Client: The site on Streptococcus 50S ribosomal protein L7/L12 is mostly helical, with nonpolar side chains lying among lysines and glutamates. How does a nanobody cover the greasy parts while accommodating the charges?

The target is MLDIRIETIDTKSMTYKILRKYSALPFSQLKLRIENHDPVMVVDDLKLDELRRVRELIYELSGIGTEVTIKDSTGIITLGVLHNIISSYEGIMADIEELDALIFDEED

The starting nanobody is QLQLVESGGGLVQAGGSMRLSCAASGSFDSYVQGWHRQAPGKQRELVAAIASLGPLYDDSVKGRFTISRDNTKNTVYLQMNSLKVEDTAVYYCARAPYSRDLTFYWGQGTQVTVSS

Predicted complex (target, then binder):
Amino acid sequence: MLDIRIETIDTKSMTYKILRKYSALPFSQLKLRIENHDPVMVVDDLKLDELRRVRELIYELSGIGTEVTIKDSTGIITLGVLHNIISSYEGIMADIEELDALIFDEED
Amino acid sequence: QLQLVESGGGLVQAGGSMRLSCAASGSFDSYVQGWHRQAPGKQRELVAAIASLGPLYDDSVKGRFTISRDNTKNTVYLQMNSLKVEDTAVYYCARAPYSRDLTFYWGQGTQVTVSS
Repeated sequence: MLDIRIETIDTKSMTYKILRKYSALPFSQLKLRIENHDPVMVVDDLKLDELRRVRELIYELSGIGTEVTIKDSTGIITLGVLHNIISSYEGIMADIEELDALIFDEED
Repeated sequence: QLQLVESGGGLVQAGGSMRLSCAASGSFDSYVQGWHRQAPGKQRELVAAIASLGPLYDDSVKGRFTISRDNTKNTVYLQMNSLKVEDTAVYYCARAPYSRDLTFYWGQGTQVTVSS
């Protein structure tokens, strides 16, 4: 599991607009979590589509100057580490597709 | 090689209007394109940005400023209405490309001075 926390204490309306795109939490719950340094989002780190959503969230928040922290069970990870994890899964999926195509051809 | 060139700054009376332009001479995909400003003795702050949700504004300029983009000219605009003395600053355009290190590309800055 990955969790996402907002480090910018004076959080502006722009940050909440972005968070509402990725989270179903109401505004009051997002505000409370930010104030308490609790996660605003938790995702399954075994699901490529959820990891991609986290990467997009990090880009959008960082693009407006909002500081965020990504944590897994071992501690804080960087955007570069997240990118490497995503790239590894993308490579595995490409290999599986290639193998499936070869199996299909041999069954002819 | 992305180069950003601001234009349109200058002197204006309070309550007046001004339009800033930021032309880019190269291109790459960006998550965010926008405008920041830095007043004397203060830190640079975000004013407005275009993100995947569309336009986003700092609370201090909401309702007065409008950000827009013309993709055919690779240009981002900032329309500033109902200008206040507090809006006096150097305005910088910026782009945040997809990257591993969250690097921003900045223009040279353009002075906006609002007189009372």

Consultant: We can weigh each edit against the best design so far, called the reference. Every structure and binding verdict here comes from computation, not measurement. Numbering runs sequentially along each chain and follows no antibody scheme.

Client: Should Leu102→Val go into the affinity-maturation round?

Consultant: No; it is predicted to undermine binding. Leu102 in CDR3 rests against the target's Tyr59, Ser62 and Leu79, whereas the valine design has no reliable bound structure. Valine is shorter and probably cannot span that patch.

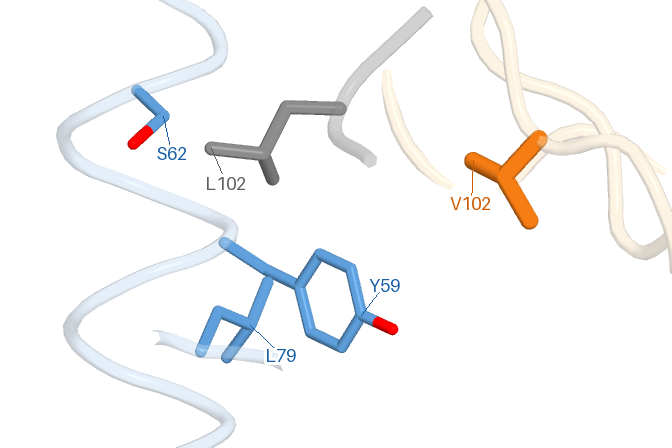
Leu102→Val laid onto the earlier pose, with the old side chain gray, the new one orange and target Tyr59, Ser62 and Leu79 blue. These views use one predicted model apiece and draw its polar contacts as dashes; the text goes by what most predictions agree on, which may be fewer bonds.

Client: True or false: compared with the reference, Ala51→Val changes binding very little.

Consultant: False; predicted binding improves greatly. Ala51 in CDR2 only grazes target Glu60. Valine also brushes target Ile64, and binder Arg100 gains a hydrogen bond to the backbone of target Gly80. The added bulk may seat the nanobody better, though such light contacts hardly explain so large a gain. This becomes the reference.

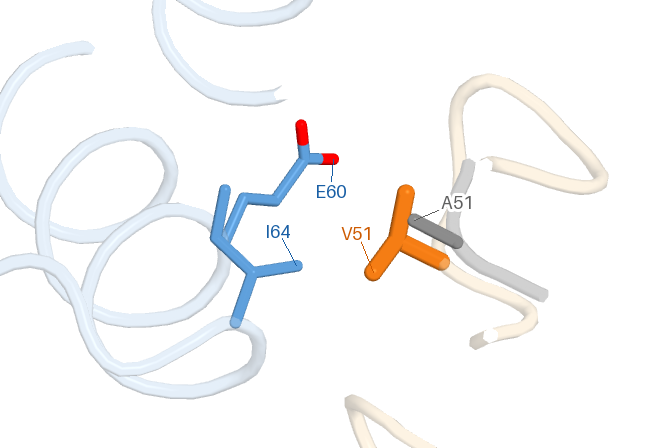
Ala51→Val beside target Glu60 and Ile64.

Client: Does the Asp58→Tyr design outperform the reference?

Consultant: No, it is predicted to underperform badly. Asp58 in CDR2 forms a salt bridge with target Lys12. A bulky, neutral tyrosine cannot replace that charge pairing, which may be why no dependable complex emerges.

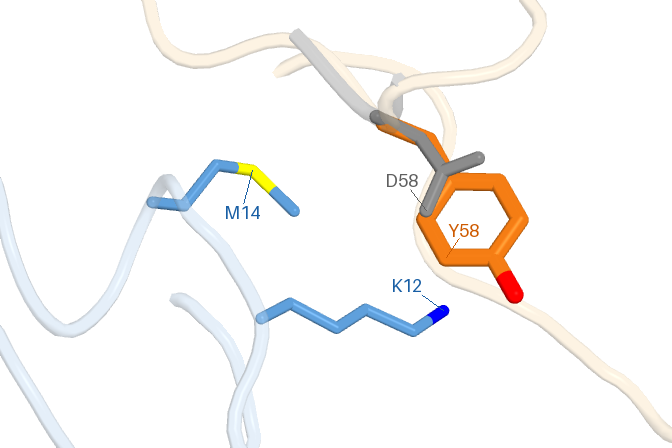
Asp58→Tyr laid onto the earlier pose, near target Lys12 and Met14.

Client: Should Leu53→Asp go into the maturation round?

Consultant: It is optional; modelled binding seems unaffected. In the reference, this CDR2 leucine lies against target Lys17. Aspartate instead meets target Lys21 and forms a salt bridge with it. The new pairing may just offset the lost packing and the cost of stripping water from a charge. The reference keeps leucine.

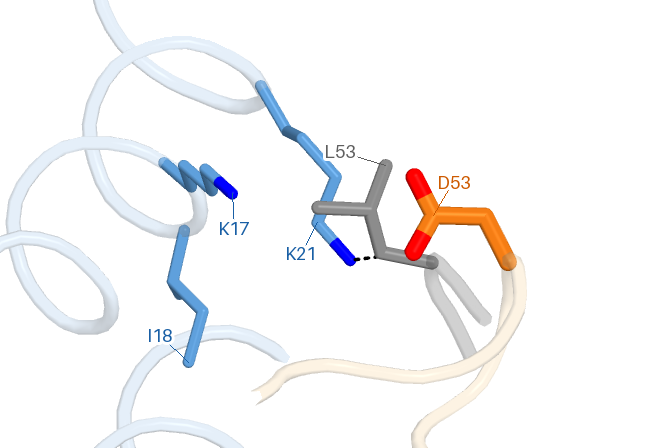
Leu53→Asp with target Lys17, Ile18 and Lys21.

Client: True or false: Tyr31→Leu makes little difference to binding.

Consultant: False; computed binding deteriorates sharply. Tyr31 in CDR1 covers target Tyr59 and Gly63, and with leucine the nanobody's placement becomes uncertain. A broad, flat ring probably fits this surface in a way that a branched side chain cannot.

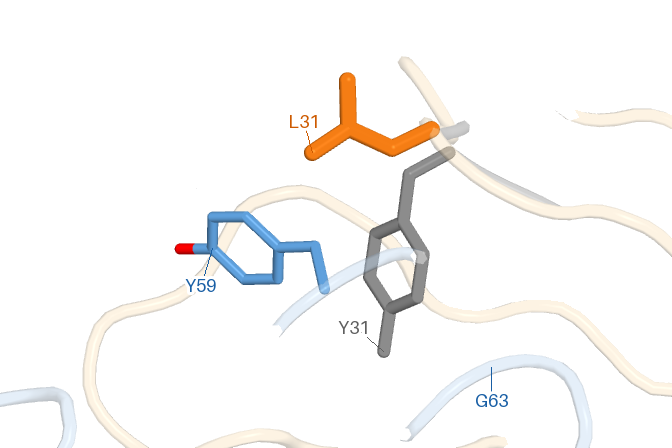
Tyr31→Leu facing target Tyr59 and Gly63.

Client: Does Ser52→Gly/Leu53→Gly bind better than the reference?

Consultant: Yes, it is predicted to, and both edits carry forward. In CDR2, Ser52 hydrogen-bonds to target Lys21 and Glu60, while Leu53 leans on target Lys17. The glycines merely skim Lys21 and Glu60, so direct contacts do not explain the gain. A more flexible loop may settle better, but neither edit can be credited alone.

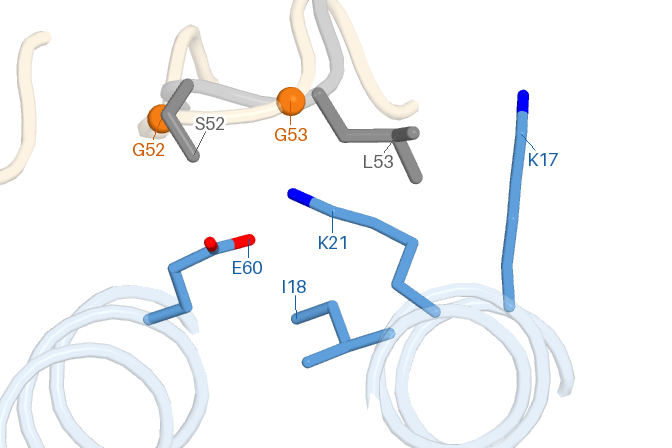
Ser52→Gly/Leu53→Gly with target Lys17, Ile18, Lys21 and Glu60.

Client: Does Leu56→Ile belong in the maturation round?

Consultant: No; it is expected to weaken binding severely. Leu56 in CDR2 nestles against target Met14, Lys17 and Ile18, while the isoleucine design finds no trustworthy fit. The two side chains match in size and are similarly greasy, so the likely problem is shape: isoleucine branches closer to the backbone.

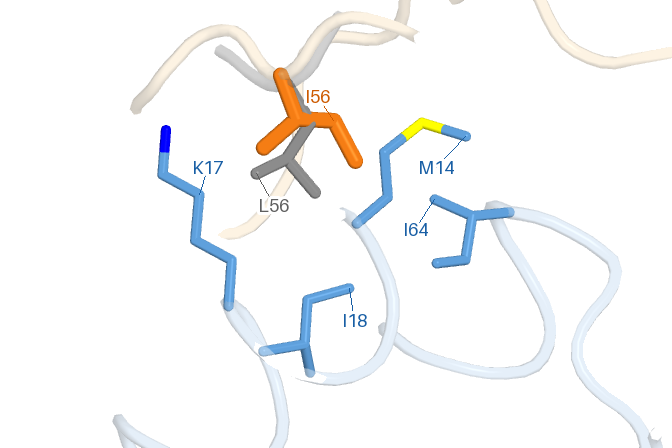
Leu56→Ile among target Met14, Lys17, Ile18 and Ile64.

Client: True or false: Tyr57→Trp leaves binding much as it is.

Consultant: False; predicted binding falls steeply. Tyr57 in CDR2 makes only glancing contact with target Met14, yet tryptophan leaves the bound arrangement unresolved. That contact explains little; perhaps the larger ring disturbs the neighbouring binder residues Leu56 and Asp58.

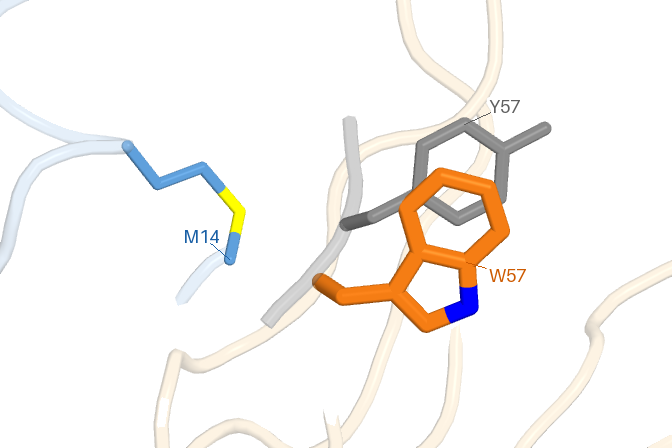
Tyr57→Trp near target Met14.

Client: Does Gly53→Gln/Leu102→His outperform the reference?

Consultant: No, it falls far behind in the predictions, with no convincing complex. Binder Gly53 sits lightly by target Lys21 and Glu60, and binder Leu102 covers target Tyr59, Ser62 and Leu79. Glutamine may restrict CDR2, and polar histidine may suit the CDR3 contact poorly, but their effects cannot be separated.

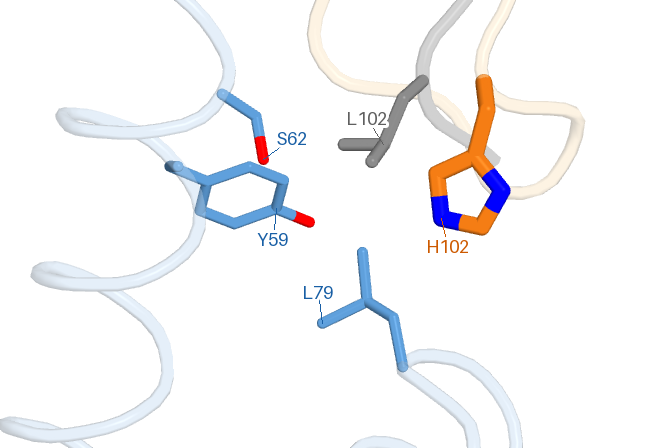
Leu102→His laid onto the earlier pose, with target Tyr59, Ser62 and Leu79.

Client: Should Tyr98→Arg be taken into maturation?

Consultant: No; it is predicted to undermine binding heavily. Tyr98 in CDR3 presses against target Tyr59, and the arginine design cannot be placed with any assurance. A flexible, charged side chain is probably a poor substitute for contact between aromatic residues.

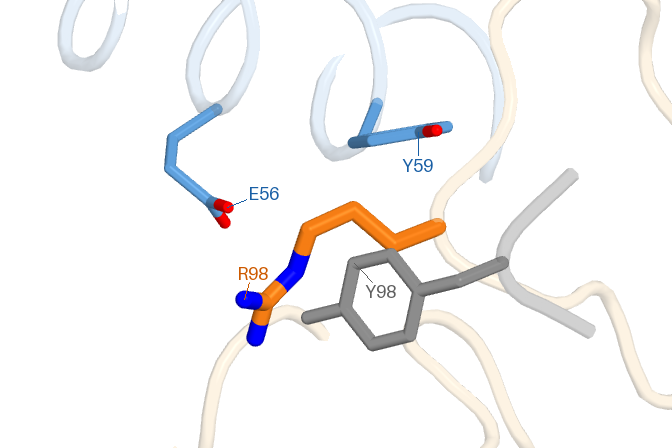
Tyr98→Arg laid onto the earlier pose, near target Glu56 and Tyr59.

Client: True or false: Tyr98→Ile has little effect on binding.

Consultant: False; modelled binding deteriorates greatly. No reliable arrangement replaces the tyrosine's contact with target Tyr59. Since both a charged and an aliphatic replacement fare poorly, the position seems to need something specific to tyrosine, plausibly its ring.

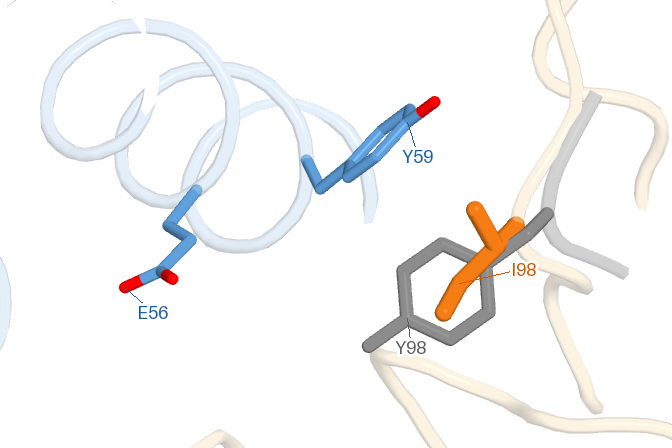
Tyr98→Ile beside target Glu56 and Tyr59.

Client: Does the Ala49→Thr design beat the reference?

Consultant: No, its computed binding is far poorer. Ala49 in CDR2 only just reaches target Ile64, and with threonine the binding geometry is uncertain. There may be no room for a larger, partly polar side chain, although the faint contact does not establish that.

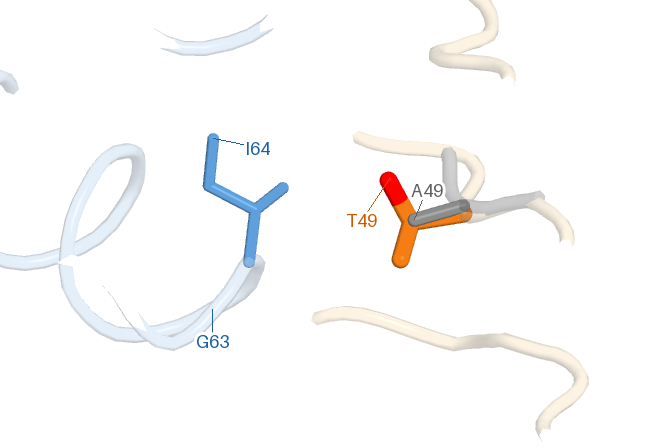
Ala49→Thr laid onto the earlier pose, near target Gly63 and Ile64.

Client: Should Val32→Phe go into the maturation round?

Consultant: Yes; it is predicted to boost binding, and it joins the reference. Both side chains at this CDR1 position lie against target Gly63. Glycine leaves the helix backbone exposed, and a flat ring may cover it better. Binder Tyr98 also gains packing and a hydrogen bond with target Glu56, so some of the benefit may be indirect.

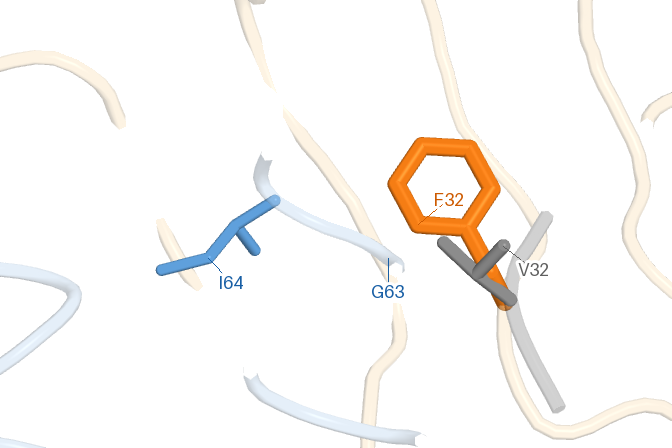
Val32→Phe with target Gly63 and Ile64.

Client: True or false: Asp58→Phe/Phe104→Tyr changes binding very little.

Consultant: False; expected binding drops sharply, and no credible complex remains. In the reference, binder Asp58 pairs with target Lys12, and Phe104 in CDR3 rests on target Gly63. Losing the salt bridge is a plausible cause, given Asp58→Tyr, but the added hydroxyl at 104 may also matter.

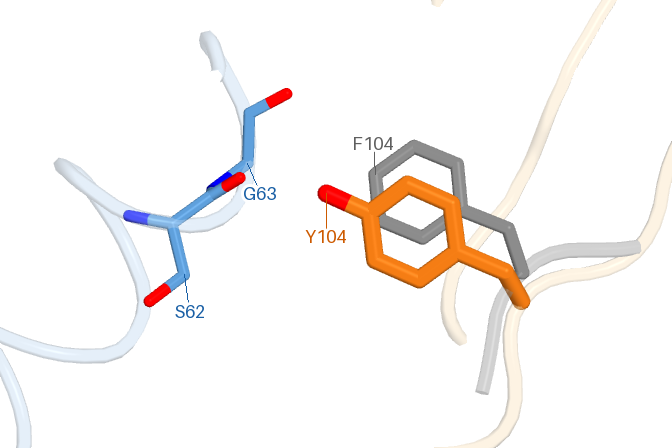
Phe104→Tyr laid onto the earlier pose, by target Ser62 and Gly63.

Client: Does Leu56→Glu outperform the reference?

Consultant: No, it is predicted to underperform. Glutamate keeps the leucine's contacts with target Met14 and Lys17 and adds a salt bridge to that lysine, but it loses target Ile18. The charge pair apparently does not repay the loss of nonpolar packing.

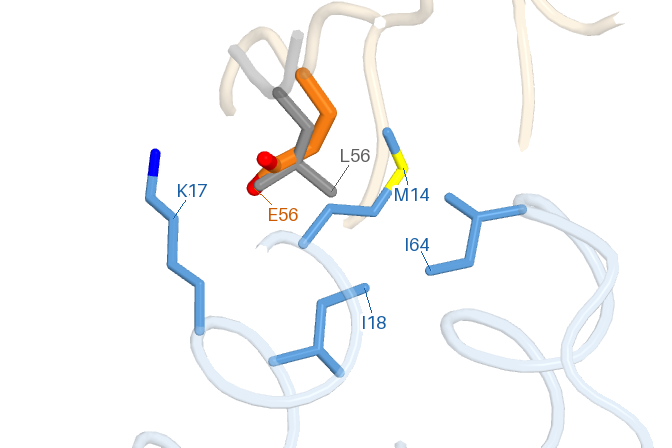
Leu56→Glu among target Met14, Lys17, Ile18 and Ile64.

Client: Is Leu56→Tyr one to include in maturation?

Consultant: No; modelled binding suffers greatly. Leucine's fit against target Met14, Lys17 and Ile18 gives way to an ill-defined complex, perhaps because the ring is too large. Together with isoleucine and glutamate, this suggests a patch that selects for both leucine's shape and its nonpolar character.

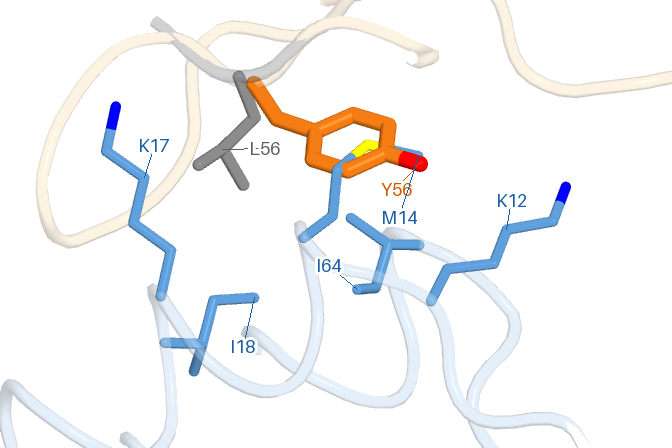
Leu56→Tyr laid onto the earlier pose, with target Lys12, Met14, Lys17, Ile18 and Ile64.

Client: True or false: Phe104→Ile hardly alters binding.

Consultant: True, according to the predictions. Phenylalanine touches target Gly63, whereas isoleucine makes no consistent contact with the target. Binder Phe32 meanwhile gains contact with target Ile64, which may compensate. The reference keeps Phe104.

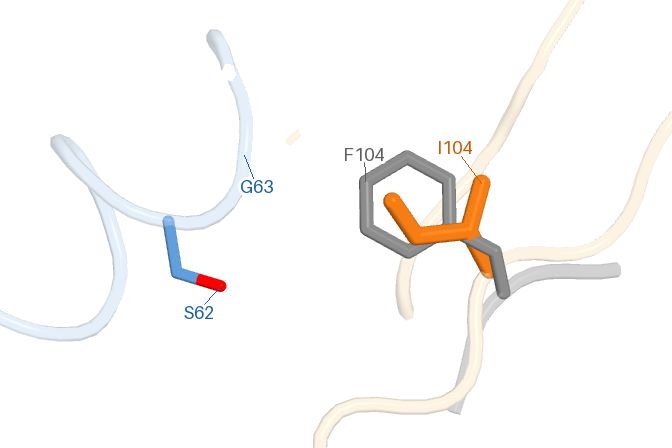
Phe104→Ile near target Ser62 and Gly63.

Client: Which design comes out best overall?

Consultant: The one carrying Val32→Phe/Ala51→Val/Ser52→Gly/Leu53→Gly. Its predicted binding is far better than that of the starting nanobody, though confidence in its interface is only moderate.

Its sequence is QLQLVESGGGLVQAGGSMRLSCAASGSFDSYFQGWHRQAPGKQRELVAAIVGGGPLYDDSVKGRFTISRDNTKNTVYLQMNSLKVEDTAVYYCARAPYSRDLTFYWGQGTQVTVSS

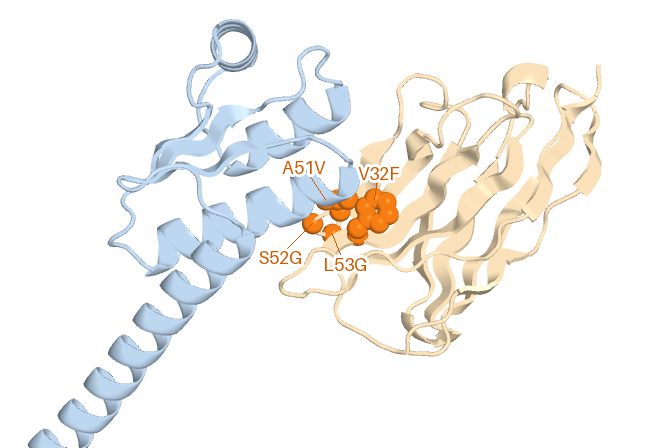
The whole final complex, with the target pale blue, the binder pale orange and side chains that differ from the start as orange spheres.

Client: So what does this target want from a binder?

Consultant: Around target Tyr59 and Gly63, the predictions favor aromatic side chains at binder positions 31, 32 and 98, with Leu102 reaching across to target Leu79. On the other side, they favor binder Leu56 against target Met14, Lys17 and Ile18, and binder Asp58 paired with target Lys12. Near target Glu60, they prefer valine to alanine at binder position 51, followed by a pair of glycines.

The modelled interface also uses binder Leu46 against target Met14 and Ile64, along with hydrogen bonds from binder Asp59 and Arg100 to target Ser13 and Asn84 respectively, though no edit tests these.

The predictions argue against enlarging binder positions 49 or 57, removing the rings at 31 or 98, replacing the leucines at 56 or 102, or swapping the acid at 58 for a ring. Positions 53 and 104 tolerate some change. Although the site is rich in lysines, trading a leucine for a new salt bridge brings no predicted gain at 53 and a loss at 56.